Designing a minibinder against a ParE-like toxin domain

A glutamate stands on a strand of the target, its negative charge beside a run of hydrophobic side chains and between loops that are also acidic. The target is a type II bacterial toxin-antitoxin system ParE-like toxin domain-containing protein, and the binder is a helical minibinder of 87 residues.

Target sequence: MNRQVPLKLEILPRAKRFFKSIRRDKELSQKFQKQIKNLQLNPSLGTLKSGDLGGVFSMDIRHNKVEYELAYCVEQLEDGKILLIILAGTRENFYNELKTYMKTTTRLKRH

Starting binder: MVTLEDVLEYLVLMRFLAPLIKDGEDKRKLSRLVKAAKELRRVVRKFKGKRTRRSRRIIRREFRKIRRGYRKLRREVIRKFRRRRRR

Modelled complex:
Amino acid sequence: MNRQVPLKLEILPRAKRFFKSIRRDKELSQKFQKQIKNLQLNPSLGTLKSGDLGGVFSMDIRHNKVEYELAYCVEQLEDGKILLIILAGTRENFYNELKTYMKTTTRLKRH
Amino acid sequence: MVTLEDVLEYLVLMRFLAPLIKDGEDKRKLSRLVKAAKELRRVVRKFKGKRTRRSRRIIRREFRKIRRGYRKLRREVIRKFRRRRRR
Repeated sequence: MNRQVPLKLEILPRAKRFFKSIRRDKELSQKFQKQIKNLQLNPSLGTLKSGDLGGVFSMDIRHNKVEYELAYCVEQLEDGKILLIILAGTRENFYNELKTYMKTTTRLKRH
Repeated sequence: MVTLEDVLEYLVLMRFLAPLIKDGEDKRKLSRLVKAAKELRRVVRKFKGKRTRRSRRIIRREFRKIRRGYRKLRREVIRKFRRRRRR
């Protein structure tokens, strides 16, 4: 019997911040944990958003009539692949967080 | 201190930038940045918990080069992208 080994997991700081912010909603936290475990076994479960450089994927999570979104990719390392969780949030906040993340060079405004 | 997460973030930023690039020269610049970031990722992983004063200095220098190169390329790519959308 083949047992699939889950991908190792890395969670970037903005996604960590989101997971901390929902820690008291046990059901929502468990929904995210379950989906991340599923992605560690099969990262193709999400929707491809960008195919460049190995791709960026997303997955929707519905909880109490609120739509949440999880963005991730697979990063190829020398000793195997990892699942990289990039961002998570409500769909309404996701775009704003993505814009802020895209400006992670934020300290550097030329004057 | 430059962490593995810091380097991984820039590799993600490069993934977001890539679809906006149409110019061959800019694609080559991005490719070189990706290669440098992947090499730095390897080095940061290799020296996890084992960094000397010298290796910390080298890692910081290389990270700053990648960050500066990304920021410069991003500005030009975004400028070109906005021009293509003005019609």

Nothing here is measured in a lab: every structure and every outcome is a computed prediction.

At the start, the binder's first helix lies across the target's strands and helices, while its second helix meets the target loop from L77 to D79. Every edit is made in the binder, and each variant is built on the running best and compared with it.

1. Does R41→Y cost anything in predicted binding? In the second helix, R41 forms a salt bridge with target E75, rests against L77 and hydrogen-bonds to the Q76 backbone. Result: No, predicted binding improves, and this variant becomes the running best. The tyrosine keeps only the L77 contact, and the binder shifts. Binder K38 takes up the bond to target Q76, binder R15 trades the backbone of target L53 for that of G54, and binder L13 moves from target Y101 to T105. An aromatic ring may suit the nearby leucine, though the gain could also come from the shift.

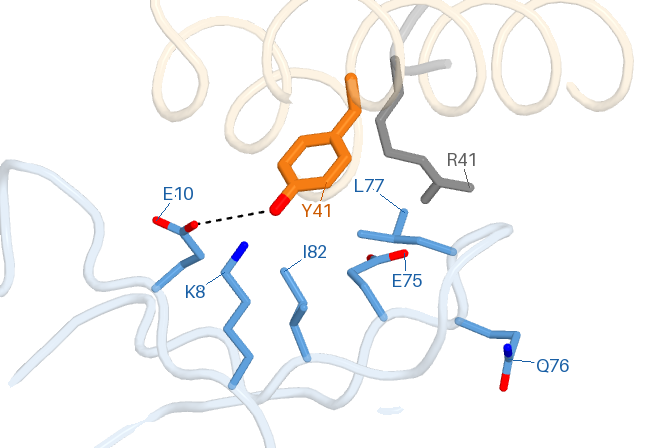
R41→Y near target E75, Q76 and L77, with the old side chain gray, the new one orange and target residues blue. Throughout, dashed lines are the polar contacts of just the one model drawn; the description keeps to bonds found in a majority of the models.

2. If you try L13→M with R15→W, what do you expect for binding? In the first helix, L13 touches target T105, while R15 pairs with target E75, lies against C73 and hydrogen-bonds to the backbone of G54 and V74. Result: A large predicted decline, so neither edit is kept. The binder cannot be placed reliably, leaving no new contacts to read. Tryptophan lacks arginine's charge and most of its hydrogen-bond donors, a likely cause, although the methionine may contribute.

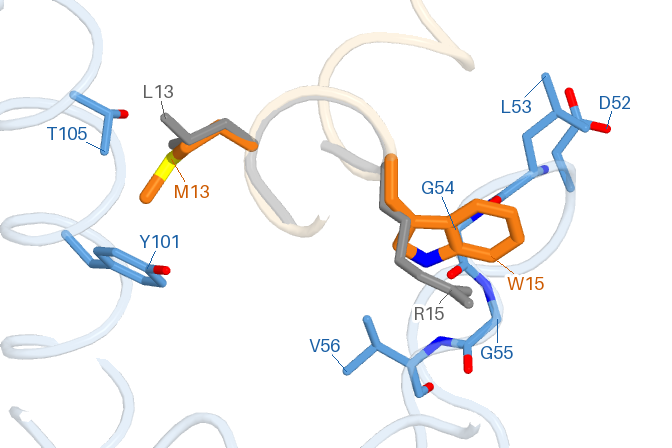
R15→W and L13→M laid onto the earlier pose, near target G54, V56, Y101 and T105.

3. Do L11→Y, R15→F and K38→R weaken or strengthen predicted binding? Binder L11 touches target E75, the charge partner of binder R15, while binder K38 holds target Q76 and L77. Result: They greatly weaken it in the prediction, and the running best stays. Again there is no trustworthy placement. Phenylalanine can supply neither the salt bridge nor the side-chain hydrogen bonds of R15, which may explain the loss, but the three edits cannot be separated.

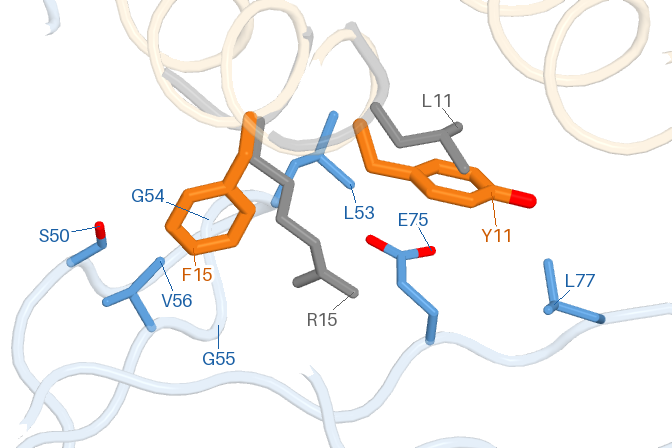
R15→F and L11→Y laid onto the earlier pose, near target G54, E75 and L77.

4. Would a variant with L8→M and R74→H be expected to bind better or worse than the running best? First-helix L8 nestles against target strand residues E10, I82 and L84, and third-helix R74 hydrogen-bonds to target T106. Result: Far worse, by prediction, and it is set aside. M8 retains only target L84, and H74 merely grazes target M102. Leucine's branched tip may fit the strand surface better than methionine, though the lost hydrogen bond could also matter.

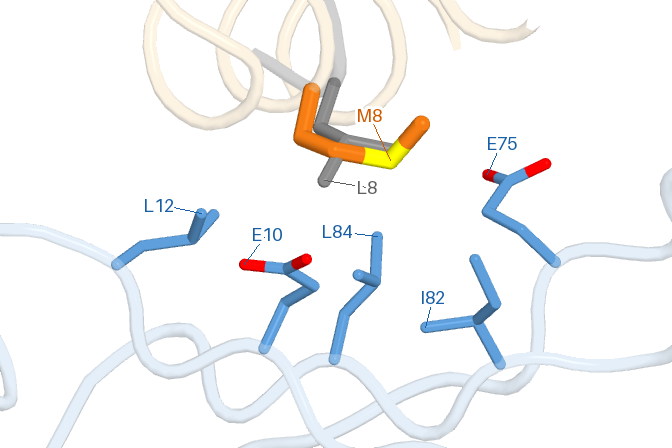
L8→M beside target E10, I82 and L84.

5. Is predicted binding diminished by E5→K, E39→R and R42→A? First-helix E5 touches target P13 and pairs with target K16. In the second helix, E39 sits near the like charge of target E78, with which binder R42 forms a salt bridge. Result: No, predicted binding is about the same, and the edits are not carried forward. K5 faces the positive charge of target K16 but bonds to the I11 backbone. R39 has no stable partner, A42 still touches target E78, and binder Y41 gains a hydrogen bond to target D79. Gains and losses may cancel.

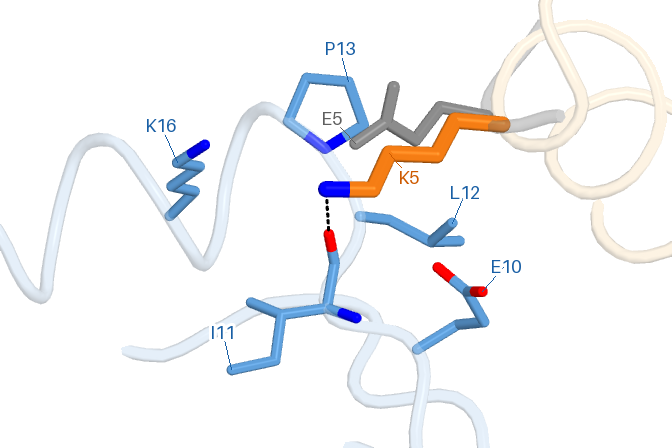
E5→K beside target I11, P13 and K16.

6. Does E5→K with R67→M cost any predicted binding? E5 again starts paired with target K16, while third-helix R67 only brushes target R110 and H111. Result: No cost; predicted binding holds, and the running best is unchanged. K5 again finds the backbone of target I11, and M67 settles against target L108. Together with variant 5, this suggests that the salt bridge at binder position 5 is replaceable.

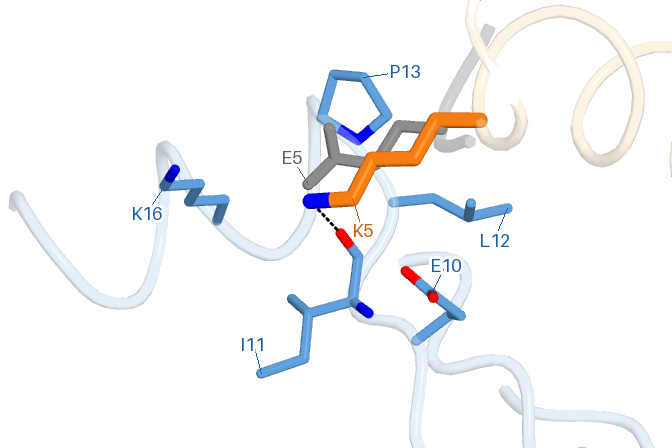
E5→K with target I11, L12, P13 and K16.

7. What would you anticipate from L11→W, Y41→V and R71→L? L11 lies against target E75, Y41 against target L77, and third-helix R71 just reaches target K109. Result: A steep decline in predicted binding, so none is kept. W11 still touches E75, but V41 hardly reaches L77, and L71 has no lasting contact. Binder K38 also loses its bond to target Q76. Valine may be too short to cover this loop, although the other edits could share the blame.

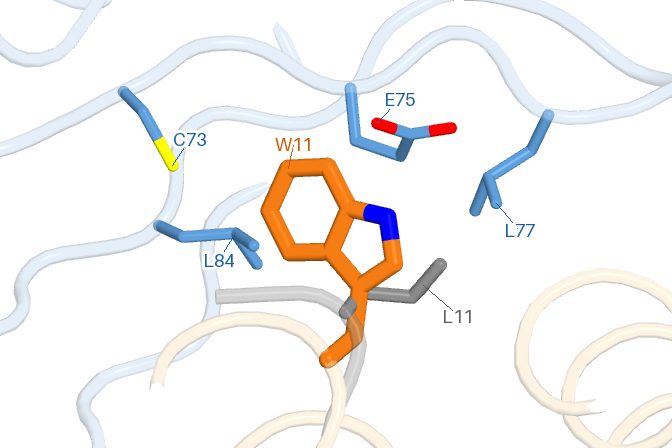
L11→W among target C73, E75, L77 and L84.

8. Do R15→K, K38→L and K65→R weaken or strengthen modelled binding? R15 engages target E75 and the backbone of G54 and V74, K38 bonds to target Q76, and third-helix K65 has no steady partner. Result: Modelled binding weakens sharply, and the edits are dropped. K15 keeps the salt bridge but loses the backbone bonds, L38 only skims the target, and R65 stays clear. Charge alone may be insufficient at position 15, though the bond from K38 disappears at the same time.

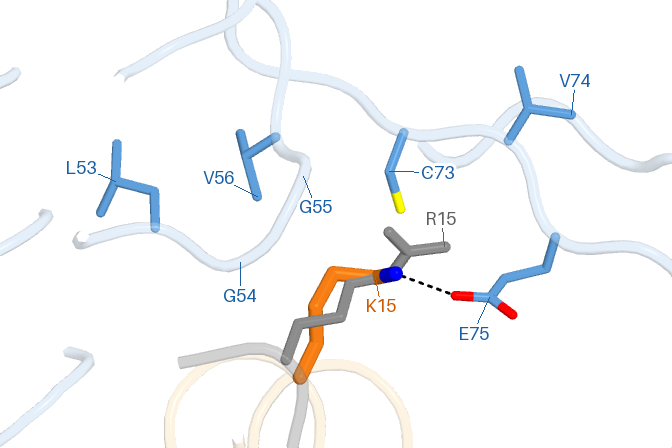
R15→K beside target G54, C73, V74 and E75.

9. Would the L8→I variant be predicted to bind better or worse than the running best? L8 contacts target E10, I82 and L84. Result: Much worse in the prediction, so leucine stays. I8 keeps E10 and L84 but loses I82, while binder R15 changes backbone partners and binder L13 leaves target T105. The I82 contact also disappears harmlessly in variants 5 and 6, so it is an unlikely explanation by itself. Branching next to the backbone may instead alter how the helix seats.

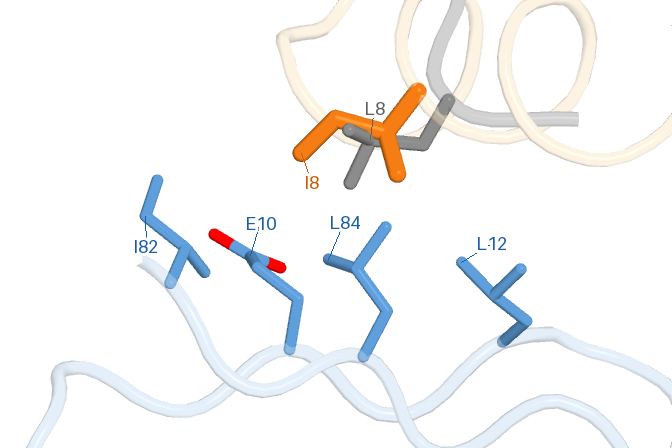
L8→I among target E10, L12, I82 and L84.

10. Is computed binding diminished in the R15→Y variant? R15 lies against target G54 and C73, bonding to the nearby backbone and pairing with E75. Result: Yes, computed binding is greatly diminished, and arginine stays. The binder adopts a different pose, with Y15 against target helix residues E97 and Y101. This single edit isolates position 15, and suggests that arginine's charge and hydrogen bonds together help position the binder.

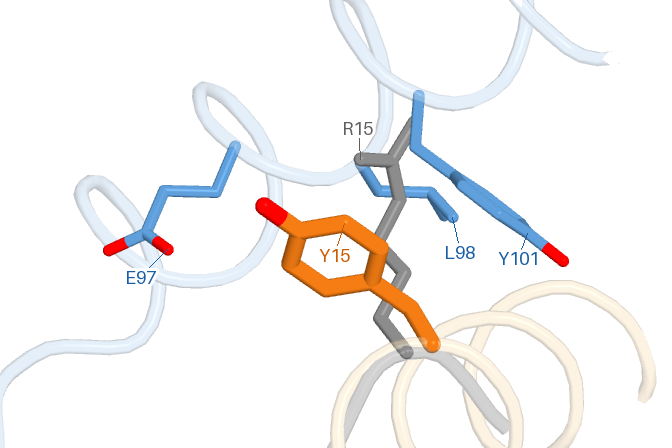
R15→Y with the old binder laid onto the new pose, near target E97, L98 and Y101.

11. Do L4→E and A18→K cost anything in predicted binding? Both sit in the first helix, where L4 grazes target E10 and A18 has no stable contact. Result: No, predicted binding holds level, and the running best stands. E4 lies near the like charge of target E10, and K18 finds no partner. These positions are probably peripheral enough to tolerate charge.

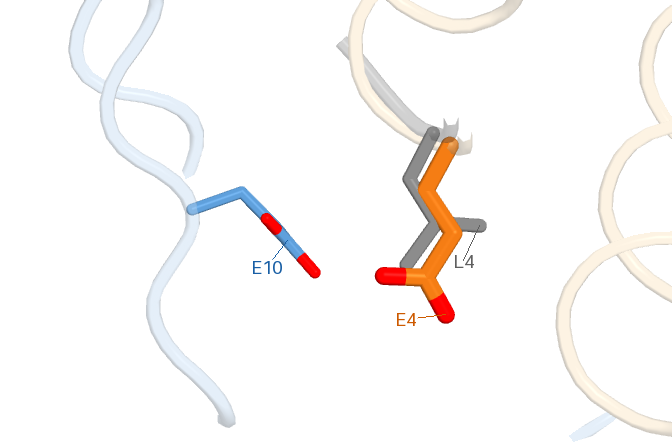
L4→E beside target E10.

12. If you try E5→M, F16→M and P19→G, what do you expect? E5 touches target P13 and K16. Further along the first helix, F16 rests on target L98, Y101 and M102, and P19 brushes target D52. Result: A predicted improvement, and all three edits enter the running best. M5 lies against target L12 and P13. M16 keeps the ring's partners and adds target V56 and I86, while G19 lightly touches target G51 and G54. Binder L13 also gains target Y101 and M102. Flexible methionine may fit this hydrophobic patch better, and removing proline may relax the helix, but no edit can be credited alone.

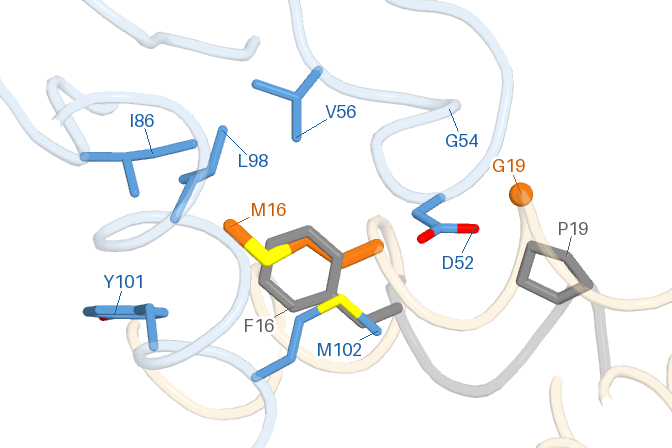
F16→M and P19→G near target D52, V56, I86, L98, Y101 and M102.

13. Does K46→R weaken or strengthen predicted binding? K46, in the second helix, makes no lasting contact with the target. Result: Neither; predicted binding is steady, and the running best is unchanged. The arginine finds no partner either, so exchanging these positive side chains seems to offer the target nothing new in this variant.

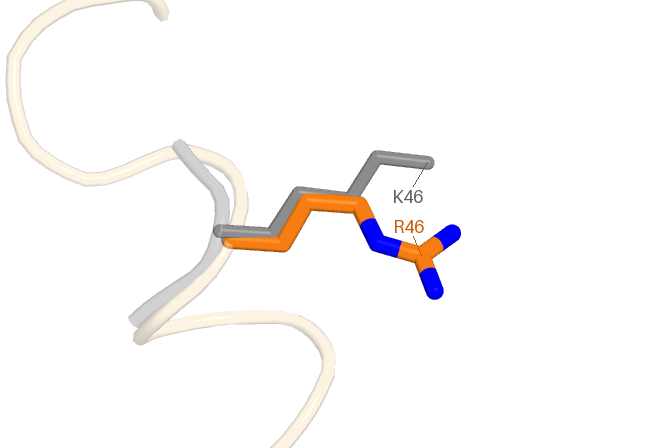
K46→R, with no target residue close enough to draw.

14. Would L11→F with R74→K be expected to bind better or worse than the running best? L11 now skims target E75 and L77, while R74 bonds to the backbone of target M102 and touches K103. Result: About the same, by prediction, and neither edit is adopted. F11 sits more fully against E75 and L77, and K74 preserves the backbone bond. Elsewhere, binder V12, M16 and F81 lose target L12, I86 and D52 respectively, which may offset the added packing.

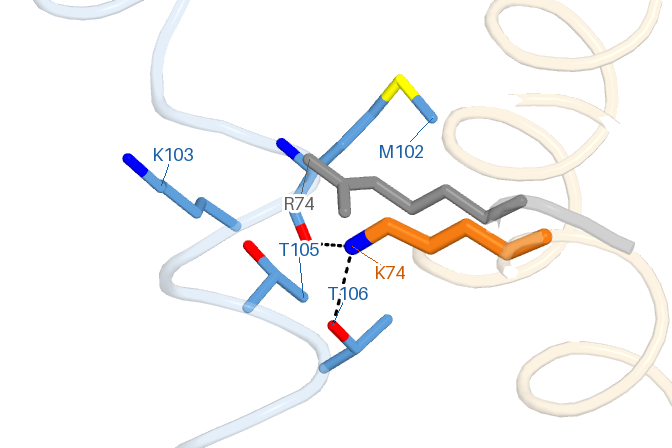
R74→K near target M102, K103, T105 and T106.

15. Is predicted binding diminished by L20→K with K46→R? First-helix L20 rests against target D52, and K46 has no steady partner. Result: No, predicted binding is enhanced, and both edits join the running best. K20 hydrogen-bonds to the D52 backbone and touches target M102, and R46 now pairs with target E78. Salt bridges also form from binder D6 to target K109 and from binder R85 to target D52. Since K46→R alone changes little, the gain appears to need L20→K, perhaps with help from R46. Lysine plausibly suits this spot by offering both a polar tip and a nonpolar stem.

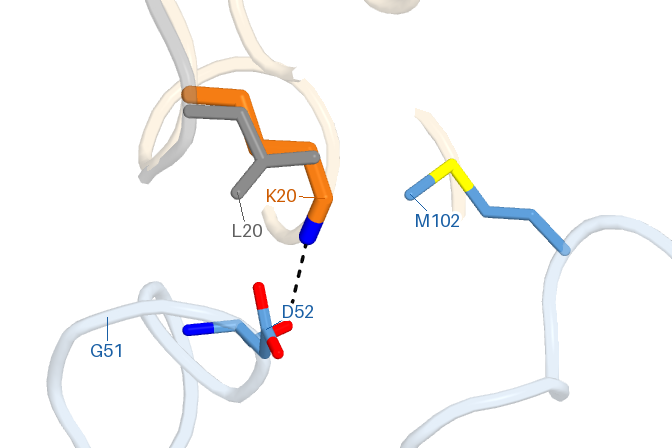
L20→K beside target G51, D52 and M102.

16. Do L11→N and R71→D cost any modelled binding? L11 lightly touches target E75 and L77, and R71 just reaches target T106. Result: Yes, modelled binding falls a long way, and both edits are discarded. N11 keeps the same faint contacts, and D71 has no stable partner. Further off, binder M5 loses target L12 and P13, and binder E9 also loses P13. The start of the first helix may be unseated, but contacts at the edited positions do not explain why.

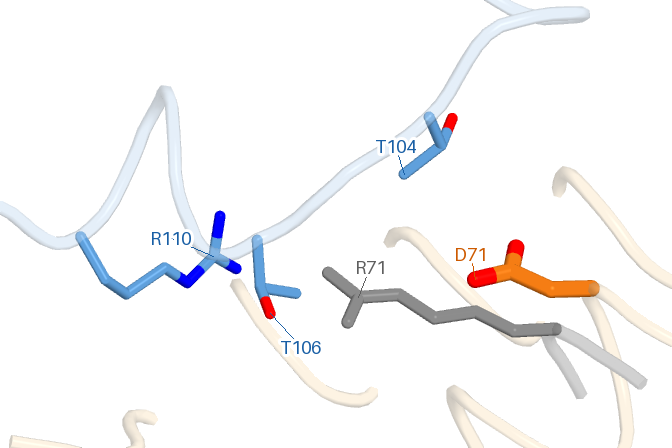
R71→D near target T104, T106 and R110.

The overall best is variant 15, which is predicted to bind far better than the starting design and has a confidently modelled interface. It carries E5→M, F16→M, P19→G, L20→K, R41→Y and K46→R.

Final binder: MVTLMDVLEYLVLMRMLAGKIKDGEDKRKLSRLVKAAKELYRVVRRFKGKRTRRSRRIIRREFRKIRRGYRKLRREVIRKFRRRRRR

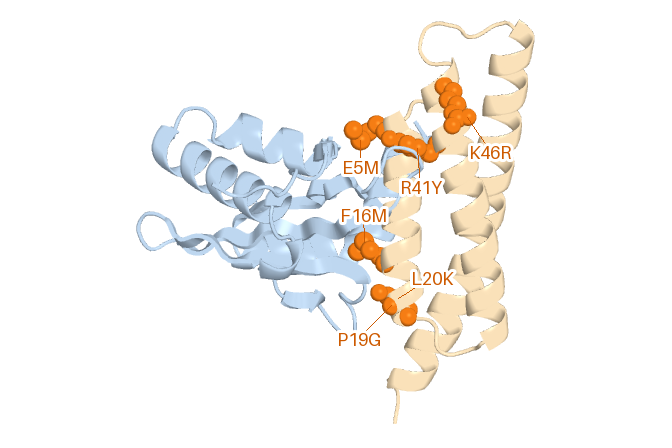
The final complex, with the target pale blue, the binder pale orange and side chains that differ from the start as orange spheres.

The predictions favor a binder whose first helix carries the core of the interface. They favor arginine at position 15, pairing with target E75 and bonding to the V74 backbone, and leucine at position 8, against target E10 and L84. Hydrophobic binder residues V12, L13, M16 and L17 cover the patch formed by target I86, L98, Y101 and M102. Methionines at 5 and 16 and glycine at 19 are favored as a set.

Around that core, the predictions favor tyrosine at binder position 41, against target L77, and positive side chains facing the acidic loops. Binder K20 and R85 meet target D52, binder K38 bonds to the backbone of target Q76, and binder R45 and R46 face the loop bearing target E78 and D79.

The clearest things to avoid, by prediction, are replacing binder R15 and reshaping binder L8, even to isoleucine. Shrinking Y41, losing the K38 bond or pairing edits at 11 and 71 also looks risky, though that evidence comes only from combined edits. Binder positions 4, 18, 39, 42 and 67 tolerate the edits tried, with no predicted gain.